Side-chain swaps in a minibinder for an RTX toxin-activating acyltransferase

An exposed isoleucine, close to an aspartate near the end of a helix, is the landmark of this site on the RTX toxin-activating lysine-acyltransferase from Hyphomicrobiales. The binder is a helical miniprotein of 65 residues. Every structure and binding effect described here is computed, and none has been measured.

Target sequence: MDGAVGAEPVNQMNGQISEETKKKLAGAKAALQSTFGQVVLAMSSVPRYRSQMISDLSHLVIDPLINDRVAIATPKASSGIEPPAIAIWATVSSEVDARISEQTKAGVFPIRLKPEDWKSGEIVWLLDVIAPTRELATLVLTQFHQVAKQDSIKIHPMVAHLVDPEVLSKLSTTGSSPSDTVGDEPSKHLN

Starting binder: SMSFIELYRHVLVLLLANPGISFEEAIRRIEEDEELTEEEKEEAKQLLKLYYKEYGGKNLLAFFF

Backbone model:
Amino acid sequence: MDGAVGAEPVNQMNGQISEETKKKLAGAKAALQSTFGQVVLAMSSVPRYRSQMISDLSHLVIDPLINDRVAIATPKASSGIEPPAIAIWATVSSEVDARISEQTKAGVFPIRLKPEDWKSGEIVWLLDVIAPTRELATLVLTQFHQVAKQDSIKIHPMVAHLVDPEVLSKLSTTGSSPSDTVGDEPSKHLN
Amino acid sequence: SMSFIELYRHVLVLLLANPGISFEEAIRRIEEDEELTEEEKEEAKQLLKLYYKEYGGKNLLAFFF
């Protein structure tokens, strides 16, 4: 109510945090914890992550999560037993794009990024999709596409192999990138 | 403008990218951030004040997760 009148020194700046602020913090923390758990459970369910160590969760899960580069699709009408679908993605600079492409050509998985790489630019990479069903894969990719808001999306080769071509074509209805290592279809390049 | 969860993540990213950053430098980074509105800057500074006061600039994940 008096927020506009409250000069900073008169506020609870001296070690008091309002109940509203504490509630916001608790909510934000709970949301991050919930999503972290869902992603880790999804990763633990597929062999491609089985050789990762707990220390790897920082760069594999925490970094994309805090950069809002994790999409989650939850089943609506199941008996509550189906796990969610997860998509992991990044928007990167040309320098980071080159590093992802190099790792992809070298057969490196998971792709290693630094915390600052995840939002380093505008080139969109879809790095993984983990889904228990094709319906949930489609749903999470739809959510990813809405958030990414890009016509051209680069796709890690493993994702292209795991996802139906019809679902992938929905992501690239606007064309494929010439630097896309998985699509290798240079005839349809969109900027 | 950012939602609170987006701003929370933004502050967390700043701290992760700059290990050991002092409170004063973190505040300066927020003040200079052209992507934040003045309201968002004030809220981010409140998060930083709390983090440094209660955690001494340590245990980042314990505070934010």

That isoleucine is target Ile66. The binder's first helix covers it with Arg9, Leu12, Val13 and Leu16, while binder Phe4 and Tyr8 lie against target Leu25 and Ala28. Each variant is made from, and compared with, the best design so far, the incumbent.

Swapping leucine 16 to isoleucine, in the binder's first helix, leaves predicted binding about the same. The new side chain keeps target Ile66 and also reaches Pro115, but the added contact brings no evident benefit. The starting design remains the incumbent.

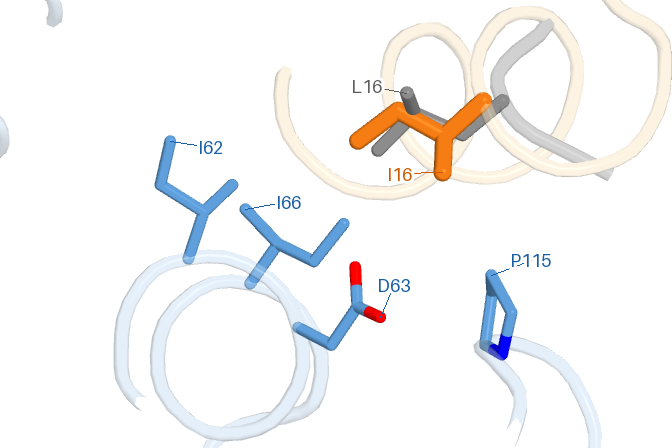
Leucine 16 (gray) to isoleucine (orange), with target Ile62, Asp63, Ile66 and Pro115 in blue. In every panel, a dashed line is a polar contact in that particular model; the discussion ignores those that don't recur across predictions.

Glutamate 42 to histidine, in the third helix, is predicted to make little difference. Neither side chain holds a lasting contact with the target, which probably explains why removing the charge matters so little. Glu42 stays.

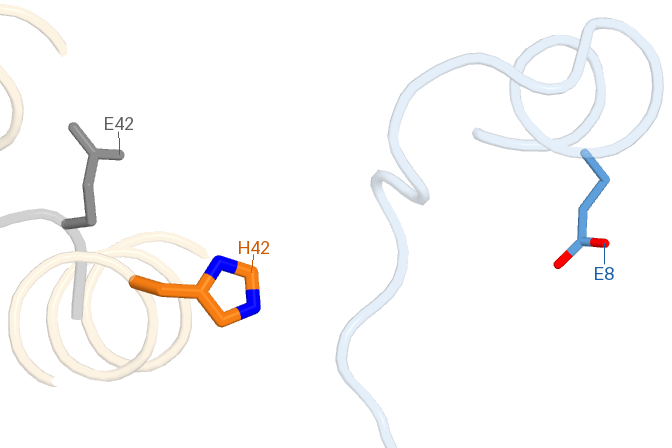
Glutamate 42 to histidine, shown with target Glu8.

Leucine 50 to isoleucine, further along that helix, is predicted to boost binding greatly. Leucine meets only target Ile17, whereas isoleucine also lies against Lys22 and Leu25. Branching closer to the backbone seems to suit this junction of target loop and helix. Binder Phe23 now meets target Met13, and binder Glu43 and Gln46 hydrogen-bond to target Thr21 and the Gln16 backbone, respectively, although binder Phe65 leaves target Leu65 and Ile66. This variant becomes the incumbent.

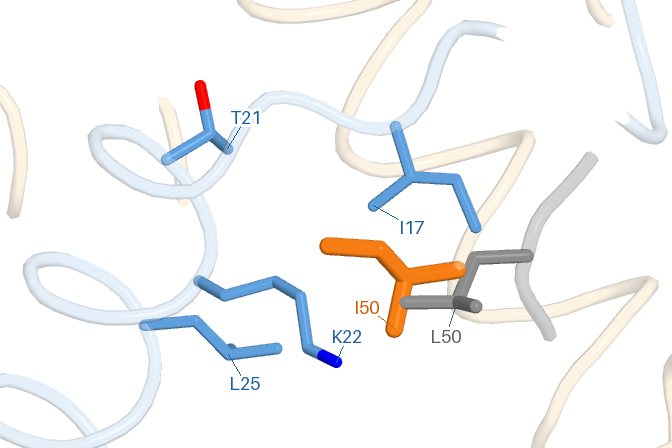
Leucine 50 to isoleucine, among target Ile17, Thr21, Lys22 and Leu25.

Together, phenylalanine 4 to serine and phenylalanine 23 to glutamate are predicted to diminish binding severely. In the incumbent, Phe4 covers target Lys24, Leu25 and Ala28, and Phe23, in the second helix, rests on target Met13. The variant cannot be placed reliably on the target, so its contacts are unknown. Losing both aromatic surfaces is a plausible cause, but the blame cannot be divided. Neither swap is kept.

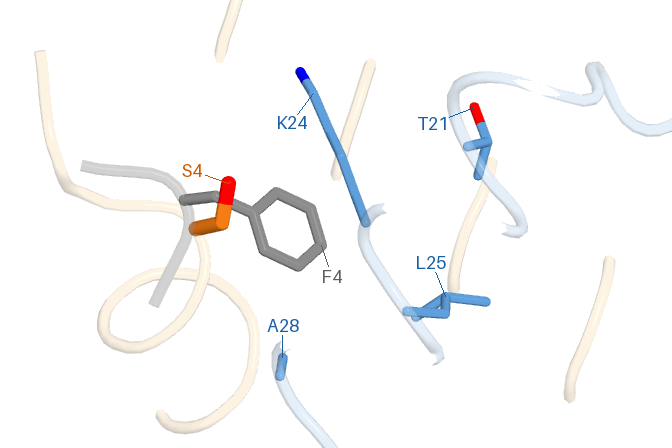
Phenylalanine 4 to serine, with target Thr21, Lys24, Leu25 and Ala28.

Alanine 17 to valine, in the first helix, is predicted to boost binding. Alanine has no consistent partner, but valine reaches target Glu116, and neighbouring binder Leu16 settles against target Ile66. The extra methyl groups presumably fill space at the edge of the interface. Val17 is carried forward.

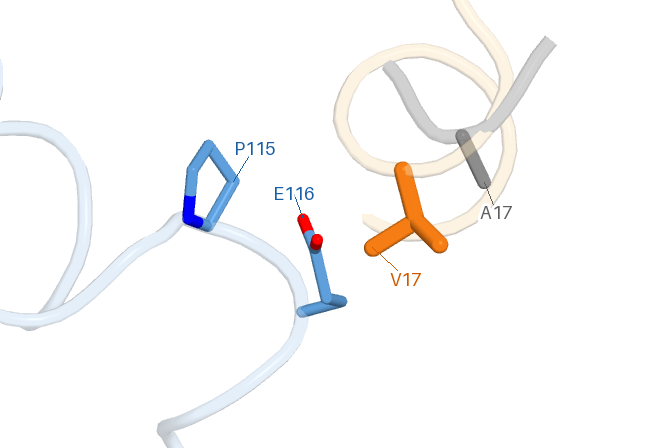
Alanine 17 to valine, beside target Pro115 and Glu116.

Pairing tyrosine 8 to phenylalanine with phenylalanine 64 to methionine gives a predicted boost in binding. Without its hydroxyl, the ring at position 8 still touches target Leu25, Ala28, Lys29 and Leu32. In the fourth helix, Met64 keeps target Ile62 and Ile66 but gives up Leu32 and Leu65, while binder Phe65 picks up Leu32. A less polar ring may be cheaper to bury, or flexible methionine may let its neighbours fit better. Neither swap is tested alone, and both enter the incumbent.

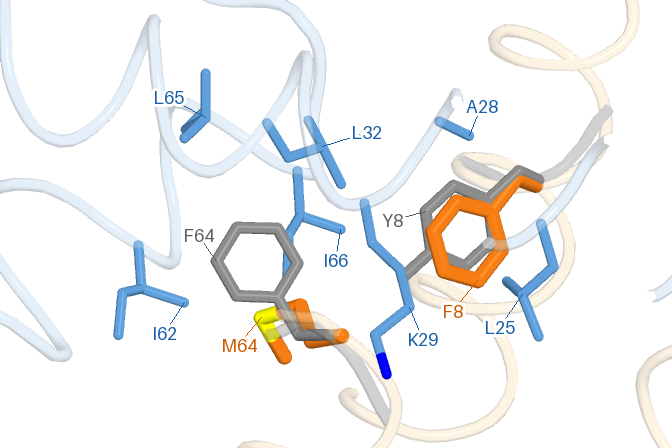
Tyrosine 8 to phenylalanine and phenylalanine 64 to methionine, with target Leu25, Ala28, Lys29, Leu32, Ile62, Leu65 and Ile66.

Changing phenylalanine 23 to leucine is predicted to diminish binding. The ring reaches target Met13, while leucine, apparently too short, makes no stable contact. Binder Gln46 gains hydrogen bonds to target Ser18 and Thr21, but binder Phe4 and Leu47 both slip off Thr21. The incumbent keeps Phe23.

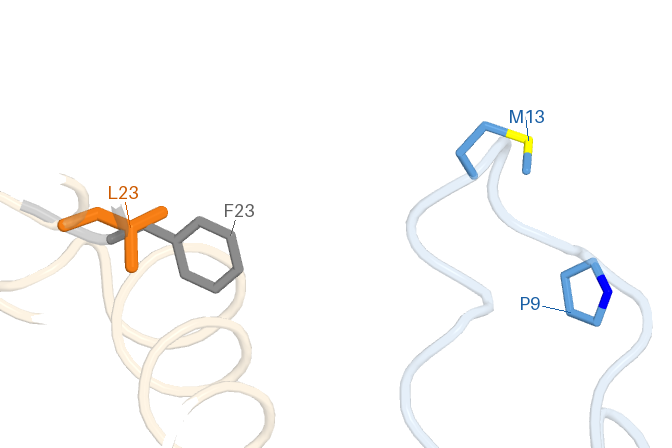
Phenylalanine 23 to leucine, with target Pro9 and Met13.

Leucine 16 to valine is predicted to boost binding. Both side chains touch target Ile66 and Pro115, so the contacts do not explain the gain. Smaller size may help, since isoleucine, also beta-branched, is neutral here, though that comparison is on the starting design. Val16 joins the incumbent.

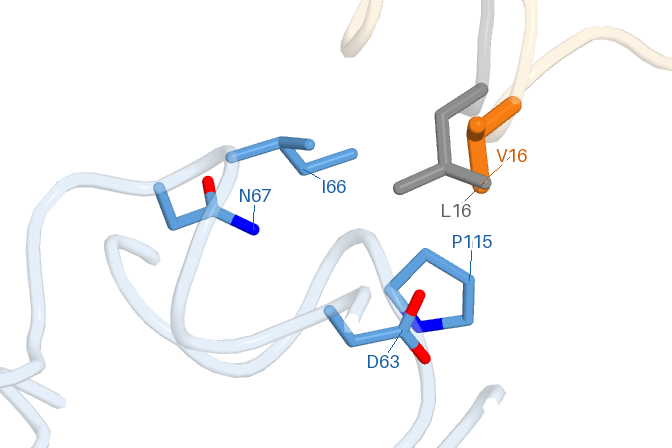
Leucine 16 to valine, near target Asp63, Ile66, Asn67 and Pro115.

With leucine 12 to glutamate, a turn earlier in the same helix, predicted binding diminishes sharply. Glutamate still lies against target Ile66, but that puts a carboxylate beside a hydrocarbon, probably at the cost of shedding water with no compensating partner. Binder Phe23 and Phe63 also lose target Gln12 and Leu25, respectively, and the backbone of binder Ala62 loses its hydrogen bond to target Lys29. Leu12 is retained.

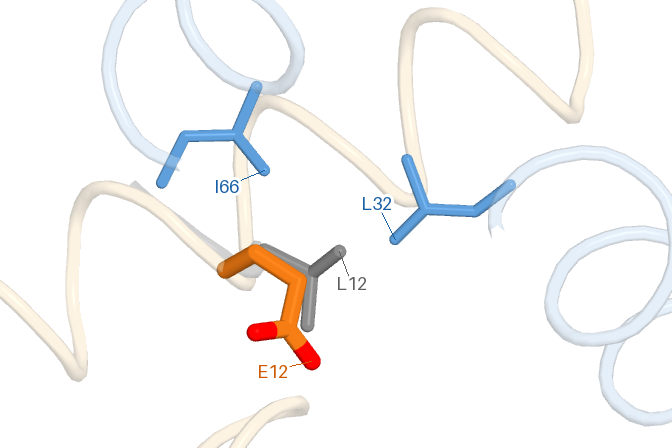
Leucine 12 to glutamate, with target Leu32 and Ile66.

Phenylalanine 4 to aspartate is predicted to diminish binding. The ring spans target Thr21, Lys24, Leu25 and Ala28, whereas aspartate touches only Lys24, and the hydrogen bond from binder Glu43 to target Thr21 disappears. A short, charged side chain seems a poor cover for this helical face. The swap is dropped.

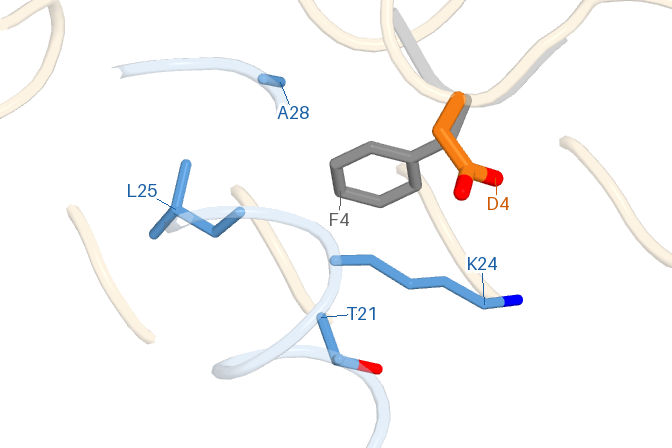
Phenylalanine 4 to aspartate, facing target Thr21, Lys24, Leu25 and Ala28.

Lysine 49 to alanine, in the third helix, has no appreciable effect on predicted binding. Lysine lies along target Gln12 and hydrogen-bonds to its backbone, while alanine meets target Met13 and Ile17 instead. Other contacts along the target's N-terminal stretch rearrange, and the gains and losses may simply cancel. The incumbent is unchanged.

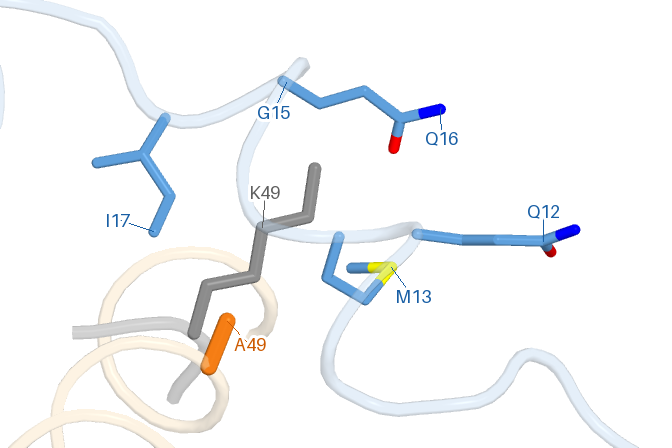
Lysine 49 to alanine, alongside target Gln12, Met13, Gly15, Gln16 and Ile17.

Combining phenylalanine 4 to glutamate with lysine 49 to asparagine is predicted to diminish binding greatly. Glu4 forms a salt bridge with target Lys24 but abandons Thr21, Leu25 and Ala28. Asn49 finds no regular partner, and binder Phe23 comes away from target Gln12 and Met13. The aspartate and alanine variants make position 4 the likelier culprit, though asparagine could contribute. Both swaps are set aside.

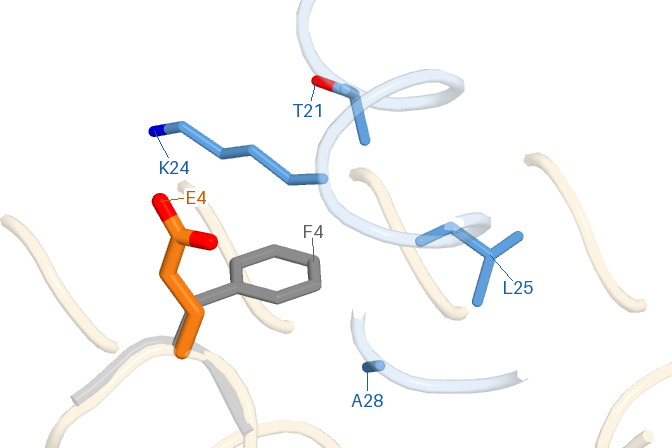
Phenylalanine 4 to glutamate, with target Thr21, Lys24, Leu25 and Ala28.

When the swap is leucine 47 to arginine, in the third helix, predicted binding diminishes steeply. Leucine sits on target Thr21 and Leu25. Arginine keeps no steady hold on the target, the whole binder shifts, and its Phe23 loses target Gln12 and Met13. This spot apparently cannot house a long, charged side chain, and Leu47 stays.

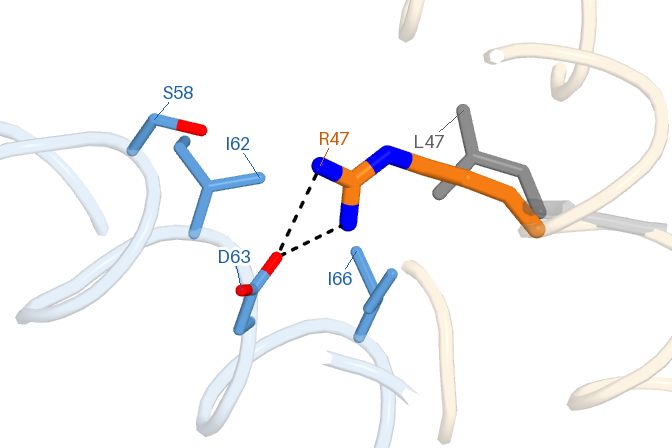
Leucine 47 to arginine, with the old binder laid onto the new pose and target Ser58, Ile62, Asp63 and Ile66 drawn.

Leucine 47 to aspartate is also predicted to diminish binding by a wide margin. Aspartate only grazes target Thr21 and Leu25, and binder Phe4 and Phe8 lose target Thr21 and Leu32, respectively. Since either charge fares badly, the position probably needs nonpolar bulk. The incumbent stands.

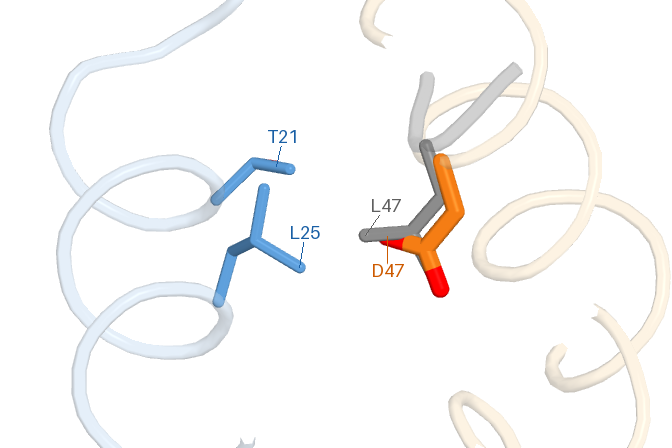
Leucine 47 to aspartate, opposite target Thr21 and Leu25.

Leucine 61 to phenylalanine, in the fourth helix, is predicted to be roughly neutral. Either residue merely brushes target Ile62, so the larger ring seems to have little to gain. Binder Met64 takes over target Leu32 from binder Phe8 and lets go of target Ile66. The swap is not adopted.

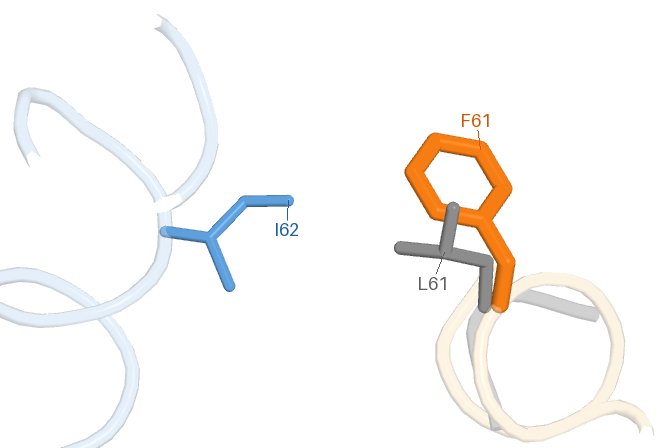
Leucine 61 to phenylalanine, next to target Ile62.

A variant carrying valine 17 to alanine and tyrosine 55 to phenylalanine is predicted to diminish binding. Alanine loses valine's contacts with target Pro115 and Glu116. In the third helix, Phe55 lacks the hydroxyl that hydrogen-bonds to target Lys29 and scarcely reaches that residue, although binder Lys53 gains a hydrogen bond to the backbone of target Gly15. The earlier result at position 17 suggests that losing valine explains at least part of the decline, leaving the hydroxyl's value unresolved. Neither swap is carried forward.

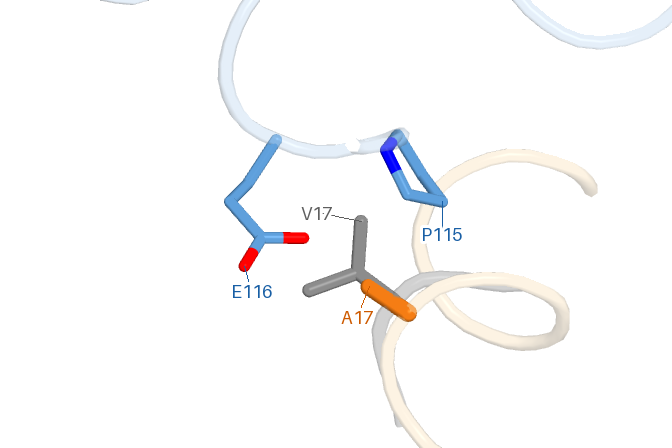
Valine 17 to alanine, with target Pro115 and Glu116.

The best design overall carries tyrosine 8 to phenylalanine, leucine 16 to valine, alanine 17 to valine, leucine 50 to isoleucine and phenylalanine 64 to methionine. It is predicted to bind far better than the start, and its interface is modelled with confidence.

Final binder: SMSFIELFRHVLVLLVVNPGISFEEAIRRIEEDEELTEEEKEEAKQLLKIYYKEYGGKNLLAFMF

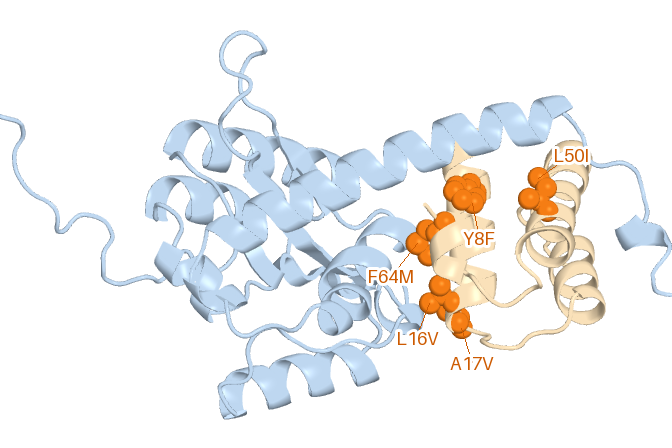
The final complex, with the target pale blue, the binder pale orange and side chains that differ from the start as orange spheres.

For this target, the predictions favor closely fitted nonpolar side chains over the patches around its Leu25 and Ile66. At the first, they favor an aromatic ring at binder position 4, leucine at 47 and isoleucine at 50, with Phe8 alongside and a ring at 23 to reach target Met13. At the second, they favor leucine at binder position 12 and compact valines at 16 and 17, extending toward target Pro115 and Glu116. Binder Met64 sits here too, though it and Phe8 are supported only as a pair.

Polar contacts border these patches, including salt bridges from binder Arg9, Glu43 and Glu54 to target Asp68, Lys24 and Lys22, respectively, but their worth is untested. Binder positions 42, 49 and 61 each tolerate a single swap without predicted gain. The predictions argue against shrinking positions 17 and 23, and above all against charge at 4, 12 or 47, even where a nearby target lysine offers a salt bridge.